# Side-chain changes in a minibinder against a Rhodomicrobium YidB family protein

The target is a YidB family protein from Rhodomicrobium.

Target sequence: MGHSDNPAESIVKGFIQEQGGVSGLISKFEKEGLGPIVRSWVGKDEKQPISAGQIHRALGFETLQKLGAKVGLSADATAEALSELLPNTVGTLTAGGATRARWDWRY

Starting minibinder sequence: SPEMIELLQIKRFLLEMREDLKMNLMRIKRKREELRRELAEAGNEDEELEEKLRKVEERIRQLRNAIRFVEGMLRFVEEEMEEVERSQ

In silico complex, binder last:
Amino acid sequence: MGHSDNPAESIVKGFIQEQGGVSGLISKFEKEGLGPIVRSWVGKDEKQPISAGQIHRALGFETLQKLGAKVGLSADATAEALSELLPNTVGTLTAGGATRARWDWRY
Amino acid sequence: SPEMIELLQIKRFLLEMREDLKMNLMRIKRKREELRRELAEAGNEDEELEEKLRKVEERIRQLRNAIRFVEGMLRFVEEEMEEVERSQ
Repeated sequence: MGHSDNPAESIVKGFIQEQGGVSGLISKFEKEGLGPIVRSWVGKDEKQPISAGQIHRALGFETLQKLGAKVGLSADATAEALSELLPNTVGTLTAGGATRARWDWRY
Repeated sequence: SPEMIELLQIKRFLLEMREDLKMNLMRIKRKREELRRELAEAGNEDEELEEKLRKVEERIRQLRNAIRFVEGMLRFVEEEMEEVERSQ
């Protein structure tokens, strides 16, 4: 009964799922010409940086506003936060999310 | 419980992210103070130092906002962990 029936997901994990998972997120960035940057986050190569402006172009104001509201940030502040957080978060999810048998999730 | 194990893993990940962000923030703040001293010694008339300072200030904002984001997520996770404990 109540909201606790659904297992809690992390805000970032839930956000990525709303975008269609990591592949959906990559597709959004590729549409804006940012594919090489996002692909650098998935492998073991050095992760390329992304700017808040590029985040705004790929995700849009409404998406950023909704995500930011969950943590008390504006859309602009959220874009700045994601520019710092997404490279490592995507790298971690793609390294660990493919299989439970791998012990390399710390990347 | 499986729910608690997942929440602990998420919390550990978020704590590690926060520590990394805080360390980076401390390092860049030291760079900011270094640049401020250099600019003052140049009489506040060095365009290259002014540009470096603007970039450092932007970096500080990005790191502060990332820390706020992670701390918001930590609060959410900690509240969920308390609910799970109360339901046992």

All structures and binding outcomes here are computational predictions, not laboratory measurements.

## 1. R75K

R75K leaves predicted affinity about level with that of the parent, the best design so far. Binder Arg75, in helix 2, only grazes target Val71, and lysine keeps the positive charge without making any lasting contact. So marginal a contact appears to contribute little at this stage, and Arg75 stays.

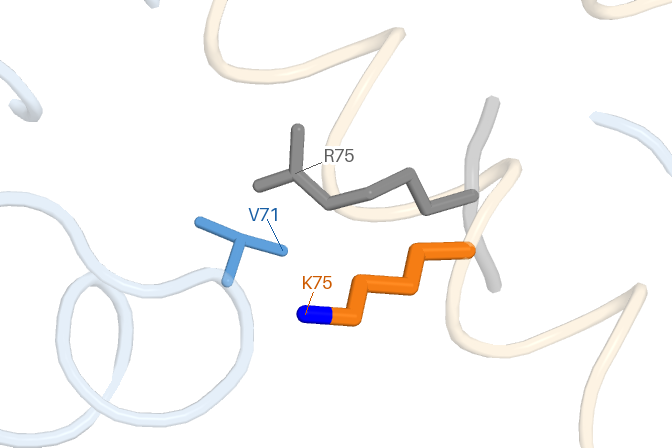
R75K beside target Val71, with the old side chain in gray, the new one in orange and the target in blue. Dashes in these pictures mark polar contacts in a single prediction; a bond that most other predictions lack is treated as absent in the text.

## 2. M73L/E80K

With M73L/E80K, both in helix 2, predicted binding is stronger. Binder Met73 rests on target Ile11, whereas leucine reaches target Val12 and Val71; its branched, less flexible side chain may suit this nonpolar patch. Binder Glu80 has no persistent partner, and its lysine replacement just brushes target Pro7. The charge reversal might also help near an acidic target surface, but the two contributions cannot be separated. This candidate becomes the parent.

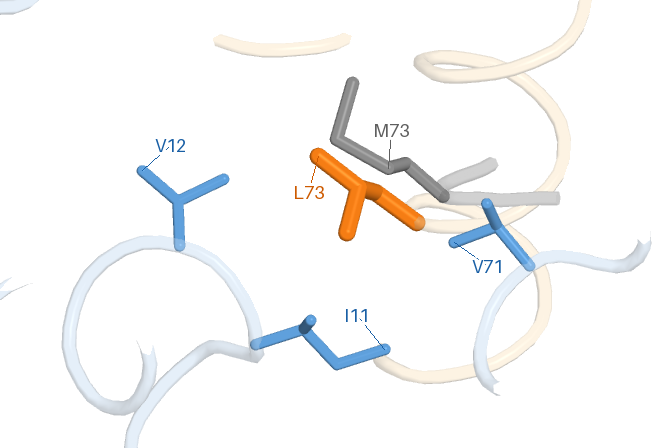
M73L with target Ile11, Val12 and Val71.

## 3. R68M

Predicted affinity falls with R68M. Binder Arg68, in helix 2, lies against Leu73 in a target loop, and methionine does the same. The change removes a positive charge but keeps that contact, so the contacts do not explain the loss. The parent retains Arg68.

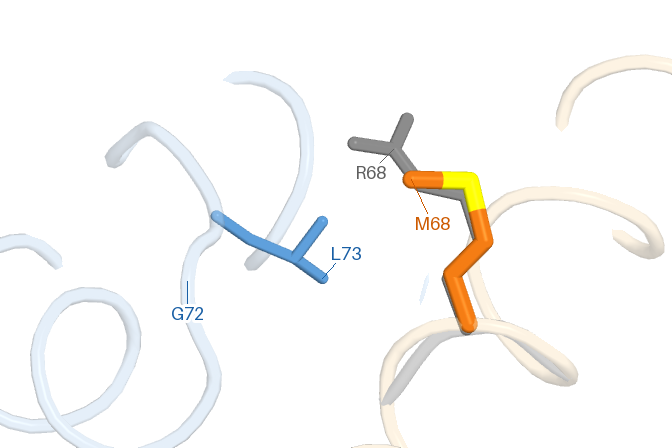
R68M next to target Gly72 and Leu73.

## 4. E3D/A66Q

The E3D/A66Q candidate is expected to be a far weaker binder, and it cannot be placed reliably on the target. In the parent, Glu3 of helix 1 lightly touches target Asn6 and Pro7, while Ala66 of helix 2 nestles against target Ala81, Glu84 and Leu85. Aspartate shortens a peripheral side chain, and glutamine puts a longer, polar one where a methyl group sits. Crowding at position 66 is a plausible cause, although this pair does not isolate it. Neither change is kept.

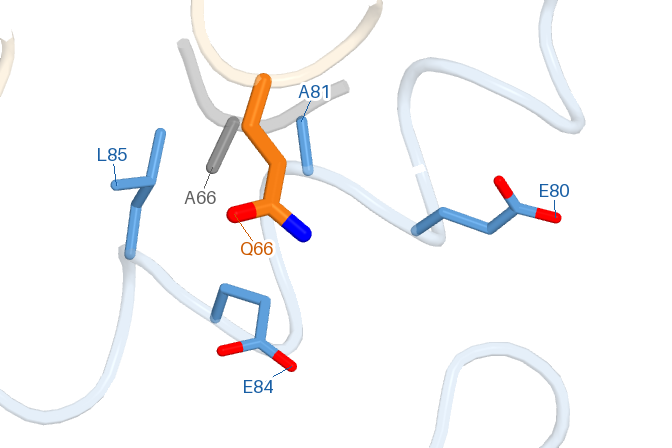
A66Q among target Glu80, Ala81, Glu84 and Leu85.

## 5. A66N

A66N sharply decreases predicted affinity, again leaving no dependable model of the complex. A change at binder position 66 is therefore enough to cause a large loss. The space against target Ala81, Glu84 and Leu85 probably accommodates alanine's methyl group much better than an amide, which needs both room and hydrogen-bond partners. Ala66 remains.

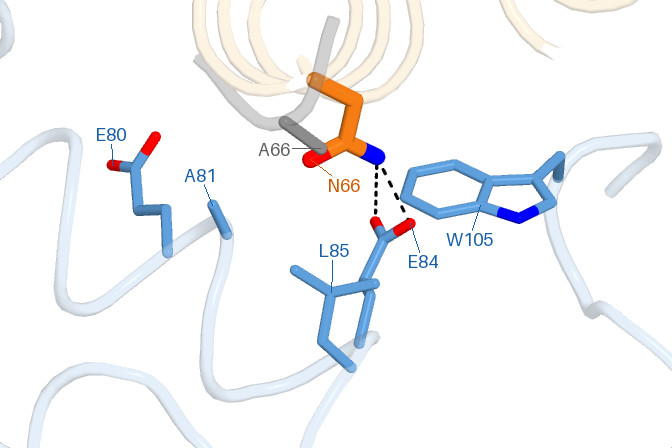
A66N with target Glu80, Ala81, Glu84, Leu85 and Trp105.

## 6. F76N

Predicted affinity rises with F76N. Binder Phe76, in helix 2, leans on target Ile11. Asparagine instead forms a hydrogen bond to the backbone of target Lys70, and the binder settles into a different position. A small amide that can pair with the backbone may suit this spot better than a bulky ring, though the repositioning could also contribute. Asn76 is carried forward.

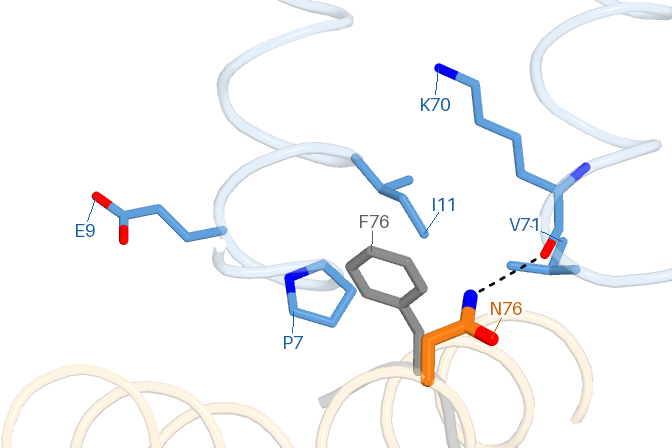
F76N with target Pro7, Glu9, Ile11, Lys70 and Val71.

## 7. A66S

For A66S, predicted binding is much weaker, and the binder's placement becomes uncertain. Serine adds only a hydroxyl to the alanine that meets target Ala81, Glu84 and Leu85, yet it fares poorly, as the amides do. Every replacement tried here is both larger and more polar than alanine, so crowding, burial of a polar group or both may be responsible. The change is discarded.

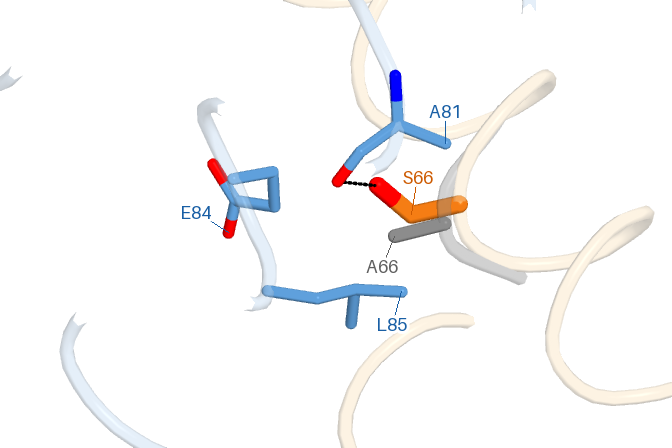
A66S facing target Ala81, Glu84 and Leu85.

## 8. L73Y

L73Y makes little difference to predicted affinity. In the current parent, binder Leu73 contacts target Ile11 and Val71; tyrosine keeps Ile11 and exchanges Val71 for Val12. The patch seems to accept an aromatic ring as readily as an aliphatic side chain, without rewarding the extra size. Leucine is retained.

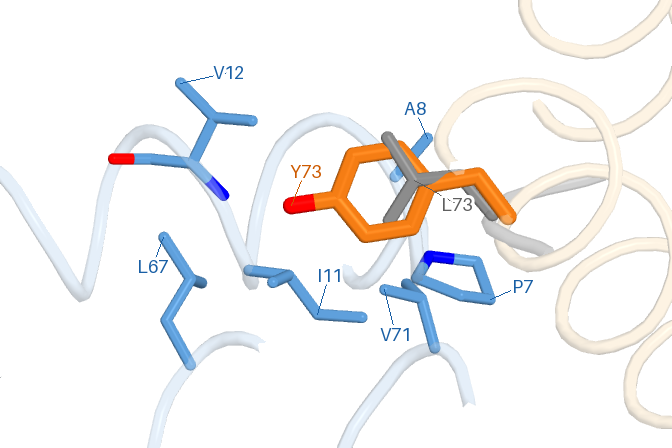
L73Y with target Pro7, Ala8, Ile11, Val12, Leu67 and Val71.

## 9. F69A

Predicted affinity drops steeply with F69A, and no reliable binding arrangement emerges. Binder Phe69, in helix 2, sits in a hydrophobic pocket lined by target Leu67, Val71, Leu73, Ala81 and Leu85. Alanine would leave most of that space empty, which suggests that the ring anchors the interface. The parent is unchanged.

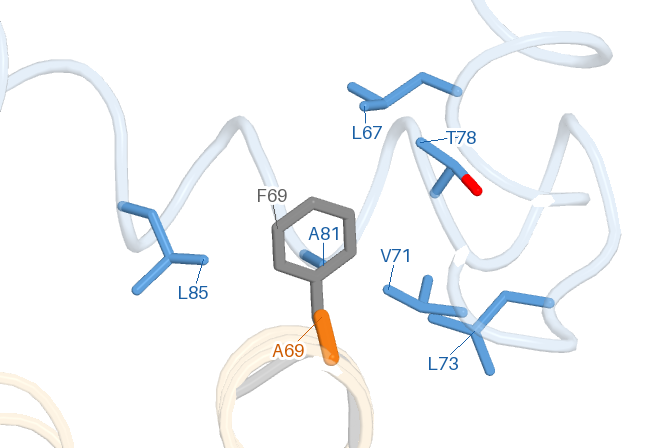
F69A, with the candidate laid onto the parent's pose, among target Leu67, Val71, Leu73, Thr78, Ala81 and Leu85.

## 10. F69M

The F69M candidate is expected to be a much weaker binder. Methionine still touches target Val71, Leu73, Ala81 and Leu85, but it loses Leu67. The binder also moves, bringing its Phe13 against target Trp103. Taken with the alanine result, this suggests that nonpolar character is not enough and that the pocket needs the bulk and flat, rigid shape of the ring. Phe69 is kept.

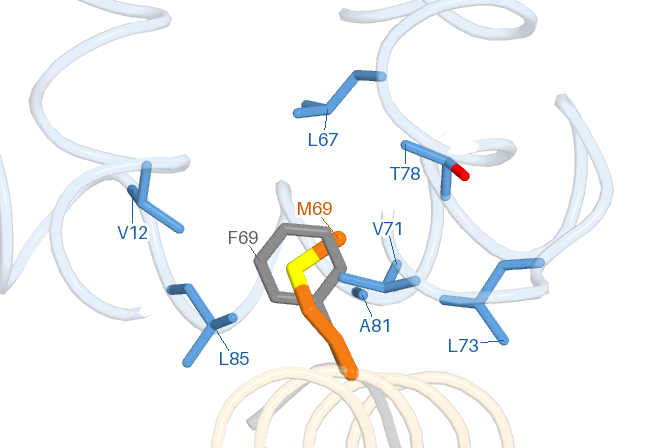
F69M with target Val12, Leu67, Val71, Leu73, Thr78, Ala81 and Leu85.

## 11. I10M

I10M increases predicted affinity. Binder Ile10, in helix 1, makes only glancing contact with target Asn6 and Ala8. Methionine lies more fully against both and extends to target Glu9. Its longer, unbranched side chain probably reaches the start of this target helix more easily than isoleucine can. The candidate replaces the parent.

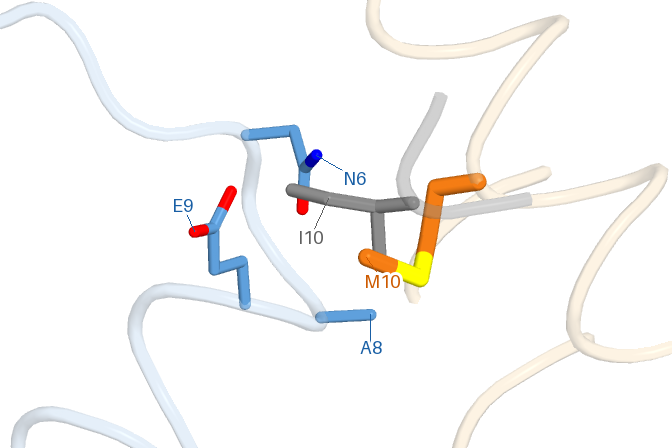
I10M alongside target Asn6, Ala8 and Glu9.

## 12. D20E

With D20E, predicted binding is essentially unchanged. Neither aspartate nor glutamate at this helix 1 position engages the target consistently, and the negative charge is preserved. An extra methylene outside the interface would be expected to matter little. Asp20 stays.

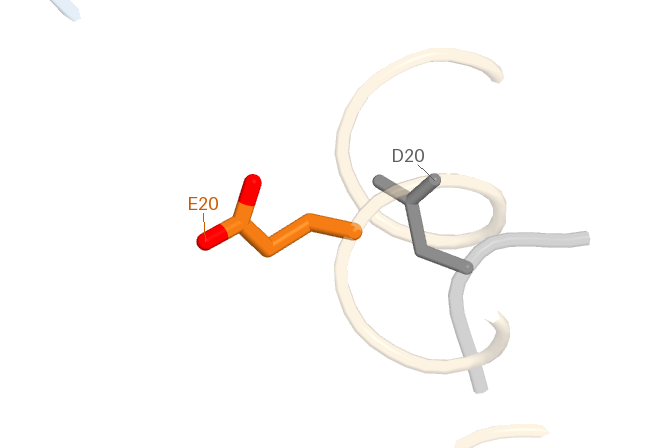
D20E, with no target residue close enough to be drawn.

## 13. M17F/K55R

The M17F/K55R candidate is expected to be a stronger binder. In helix 1, Met17 only skims target Leu85, whereas phenylalanine makes firm contact with it. In helix 2, neither Lys55 nor Arg55 has a regular target partner. Better coverage of Leu85, which also lines the pocket for binder Phe69, is the likelier explanation, but neither change is tested alone.

Elsewhere, binder Glu6 gains a hydrogen bond to target Ser4 and approaches the like-charged target Glu9. Binder Met10 loses contact with target Glu9, and binder Val77 with target Ala8. Both changes pass into the new parent.

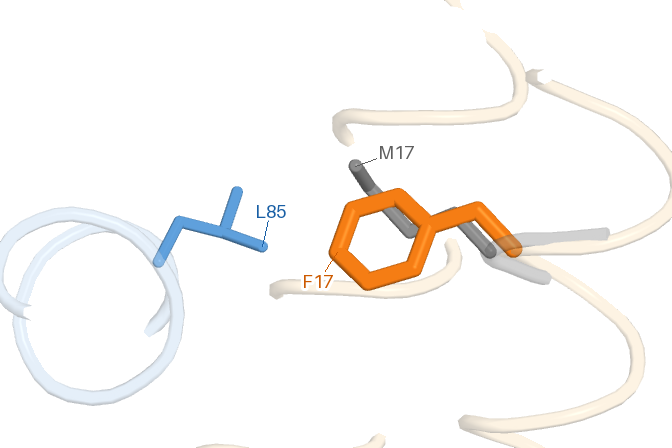
M17F against target Leu85.

## 14. R27H/R68M

Predicted affinity holds roughly steady with R27H/R68M. Binder position 27, in helix 1, has no stable target contact as arginine or histidine. Met68 preserves the contact that Arg68 makes with target Leu73, while binder Glu6 loses its hydrogen bond to target Ser4. R68M alone lowers predicted affinity in an earlier parent, so either His27 offsets it or the intervening changes make it tolerable; the contacts do not say which. Both arginines are retained.

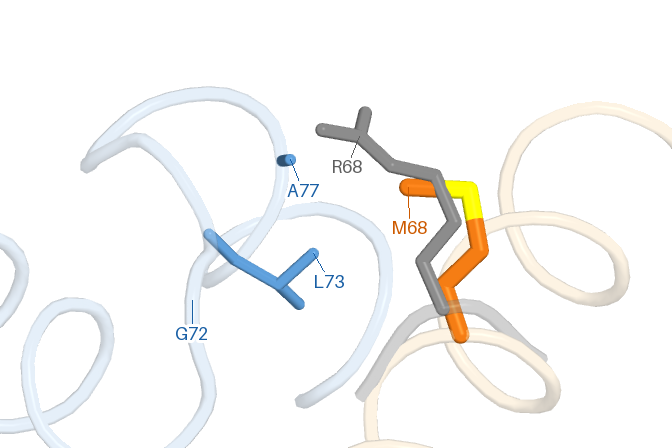
R68M near target Gly72, Leu73 and Ala77.

## 15. E6K/L63H

E6K/L63H makes predicted binding far weaker. Lysine at binder position 6, in helix 1, removes the like-charge pairing with target Glu9, but it also gives up the contact and hydrogen bond with target Ser4. In helix 2, histidine keeps Leu63's contact with target Glu84 and adds a hydrogen bond to it.

Binder Phe17 and Leu21 now meet target Trp105, while binder Met10 leaves target Asn6 and binder Asn76 leaves target Pro7. Weakened contact with the target's N-terminal segment may outweigh the gains, though the loss cannot be assigned to either change alone. Neither is adopted.

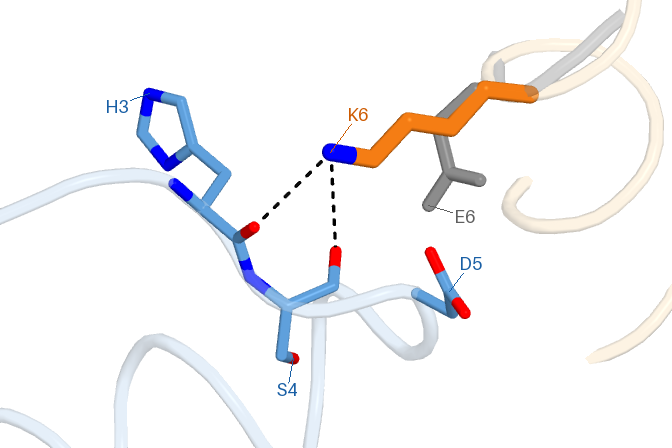
E6K, with the parent laid onto the candidate's pose, near target His3, Ser4 and Asp5.

## 16. Q62R

Predicted affinity decreases with Q62R. Binder Gln62, in helix 2, rests against target Ser83 and hydrogen-bonds to it. Arginine keeps that bond, lies along target Glu80 and Glu84, and forms a salt bridge with Glu84. Binder Glu16 also gains a salt bridge with target Arg102, and binder Arg59 presses against target Glu84 and hydrogen-bonds to the backbone of target Trp105.

These added contacts do not account for the loss. One possibility is that another positive charge fits poorly near binder Arg59 and Arg61, which already pair with the same glutamates. Gln62 remains.

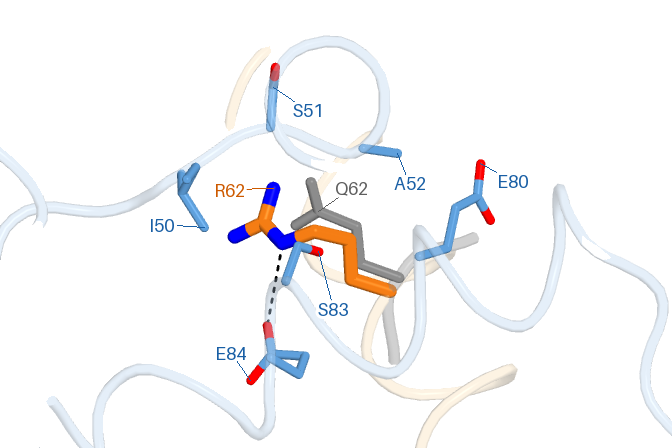
Q62R with target Ile50, Ser51, Ala52, Glu80, Ser83 and Glu84.

## The best design

The best design is candidate 13, which carries I10M/M17F/K55R/M73L/F76N/E80K. Its predicted binding is far stronger than that of the starting design, and its interface is modelled with confidence.

Final minibinder sequence: SPEMIELLQMKRFLLEFREDLKMNLMRIKRKREELRRELAEAGNEDEELEEKLRRVEERIRQLRNAIRFVEGLLRNVEEKMEEVERSQ

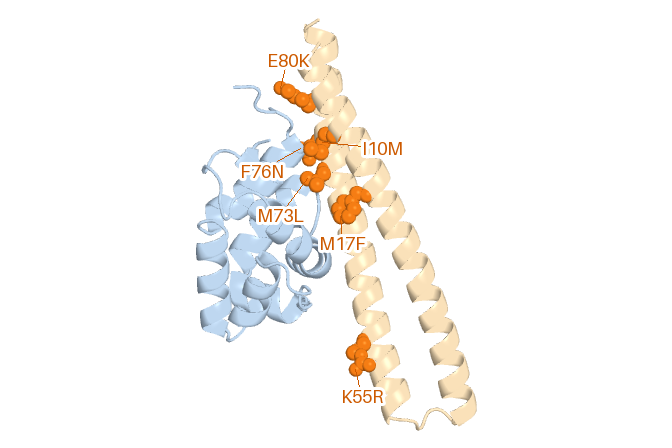
The final complex, with the target in pale blue, the binder in pale orange and side chains that differ from the start as orange spheres.

## What the predictions favor against this target

The predictions favor a hydrophobic core on binder helix 2. Phe69 fills the pocket formed by target Leu67, Val71, Leu73, Ala81 and Leu85, and Ala66 supplies a small, nonpolar side chain against target Glu84 and Leu85. Binder position 73 is more permissive, accepting leucine or tyrosine near target Ile11. From helix 1, the long, flexible Met10 covers target Asn6 and Ala8, and Phe17, introduced alongside Arg55, adds a ring against target Leu85.

Around this core, the predictions favor well-placed polar side chains. Binder Asn76 hydrogen-bonds to the backbone of target Lys70, and binder Gln62 and Glu6 to target Ser83 and Ser4, respectively. Binder Arg59 and Arg61 form salt bridges with target Glu84 and Glu80, although neither arginine is varied here.

The changes to avoid are smaller side chains at binder position 69, larger polar ones at 66, arginine at 62 and the E6K/L63H combination. Methionine at 68 offers no evident advantage over arginine. Extra hydrogen bonds or salt bridges do not by themselves ensure stronger predicted binding.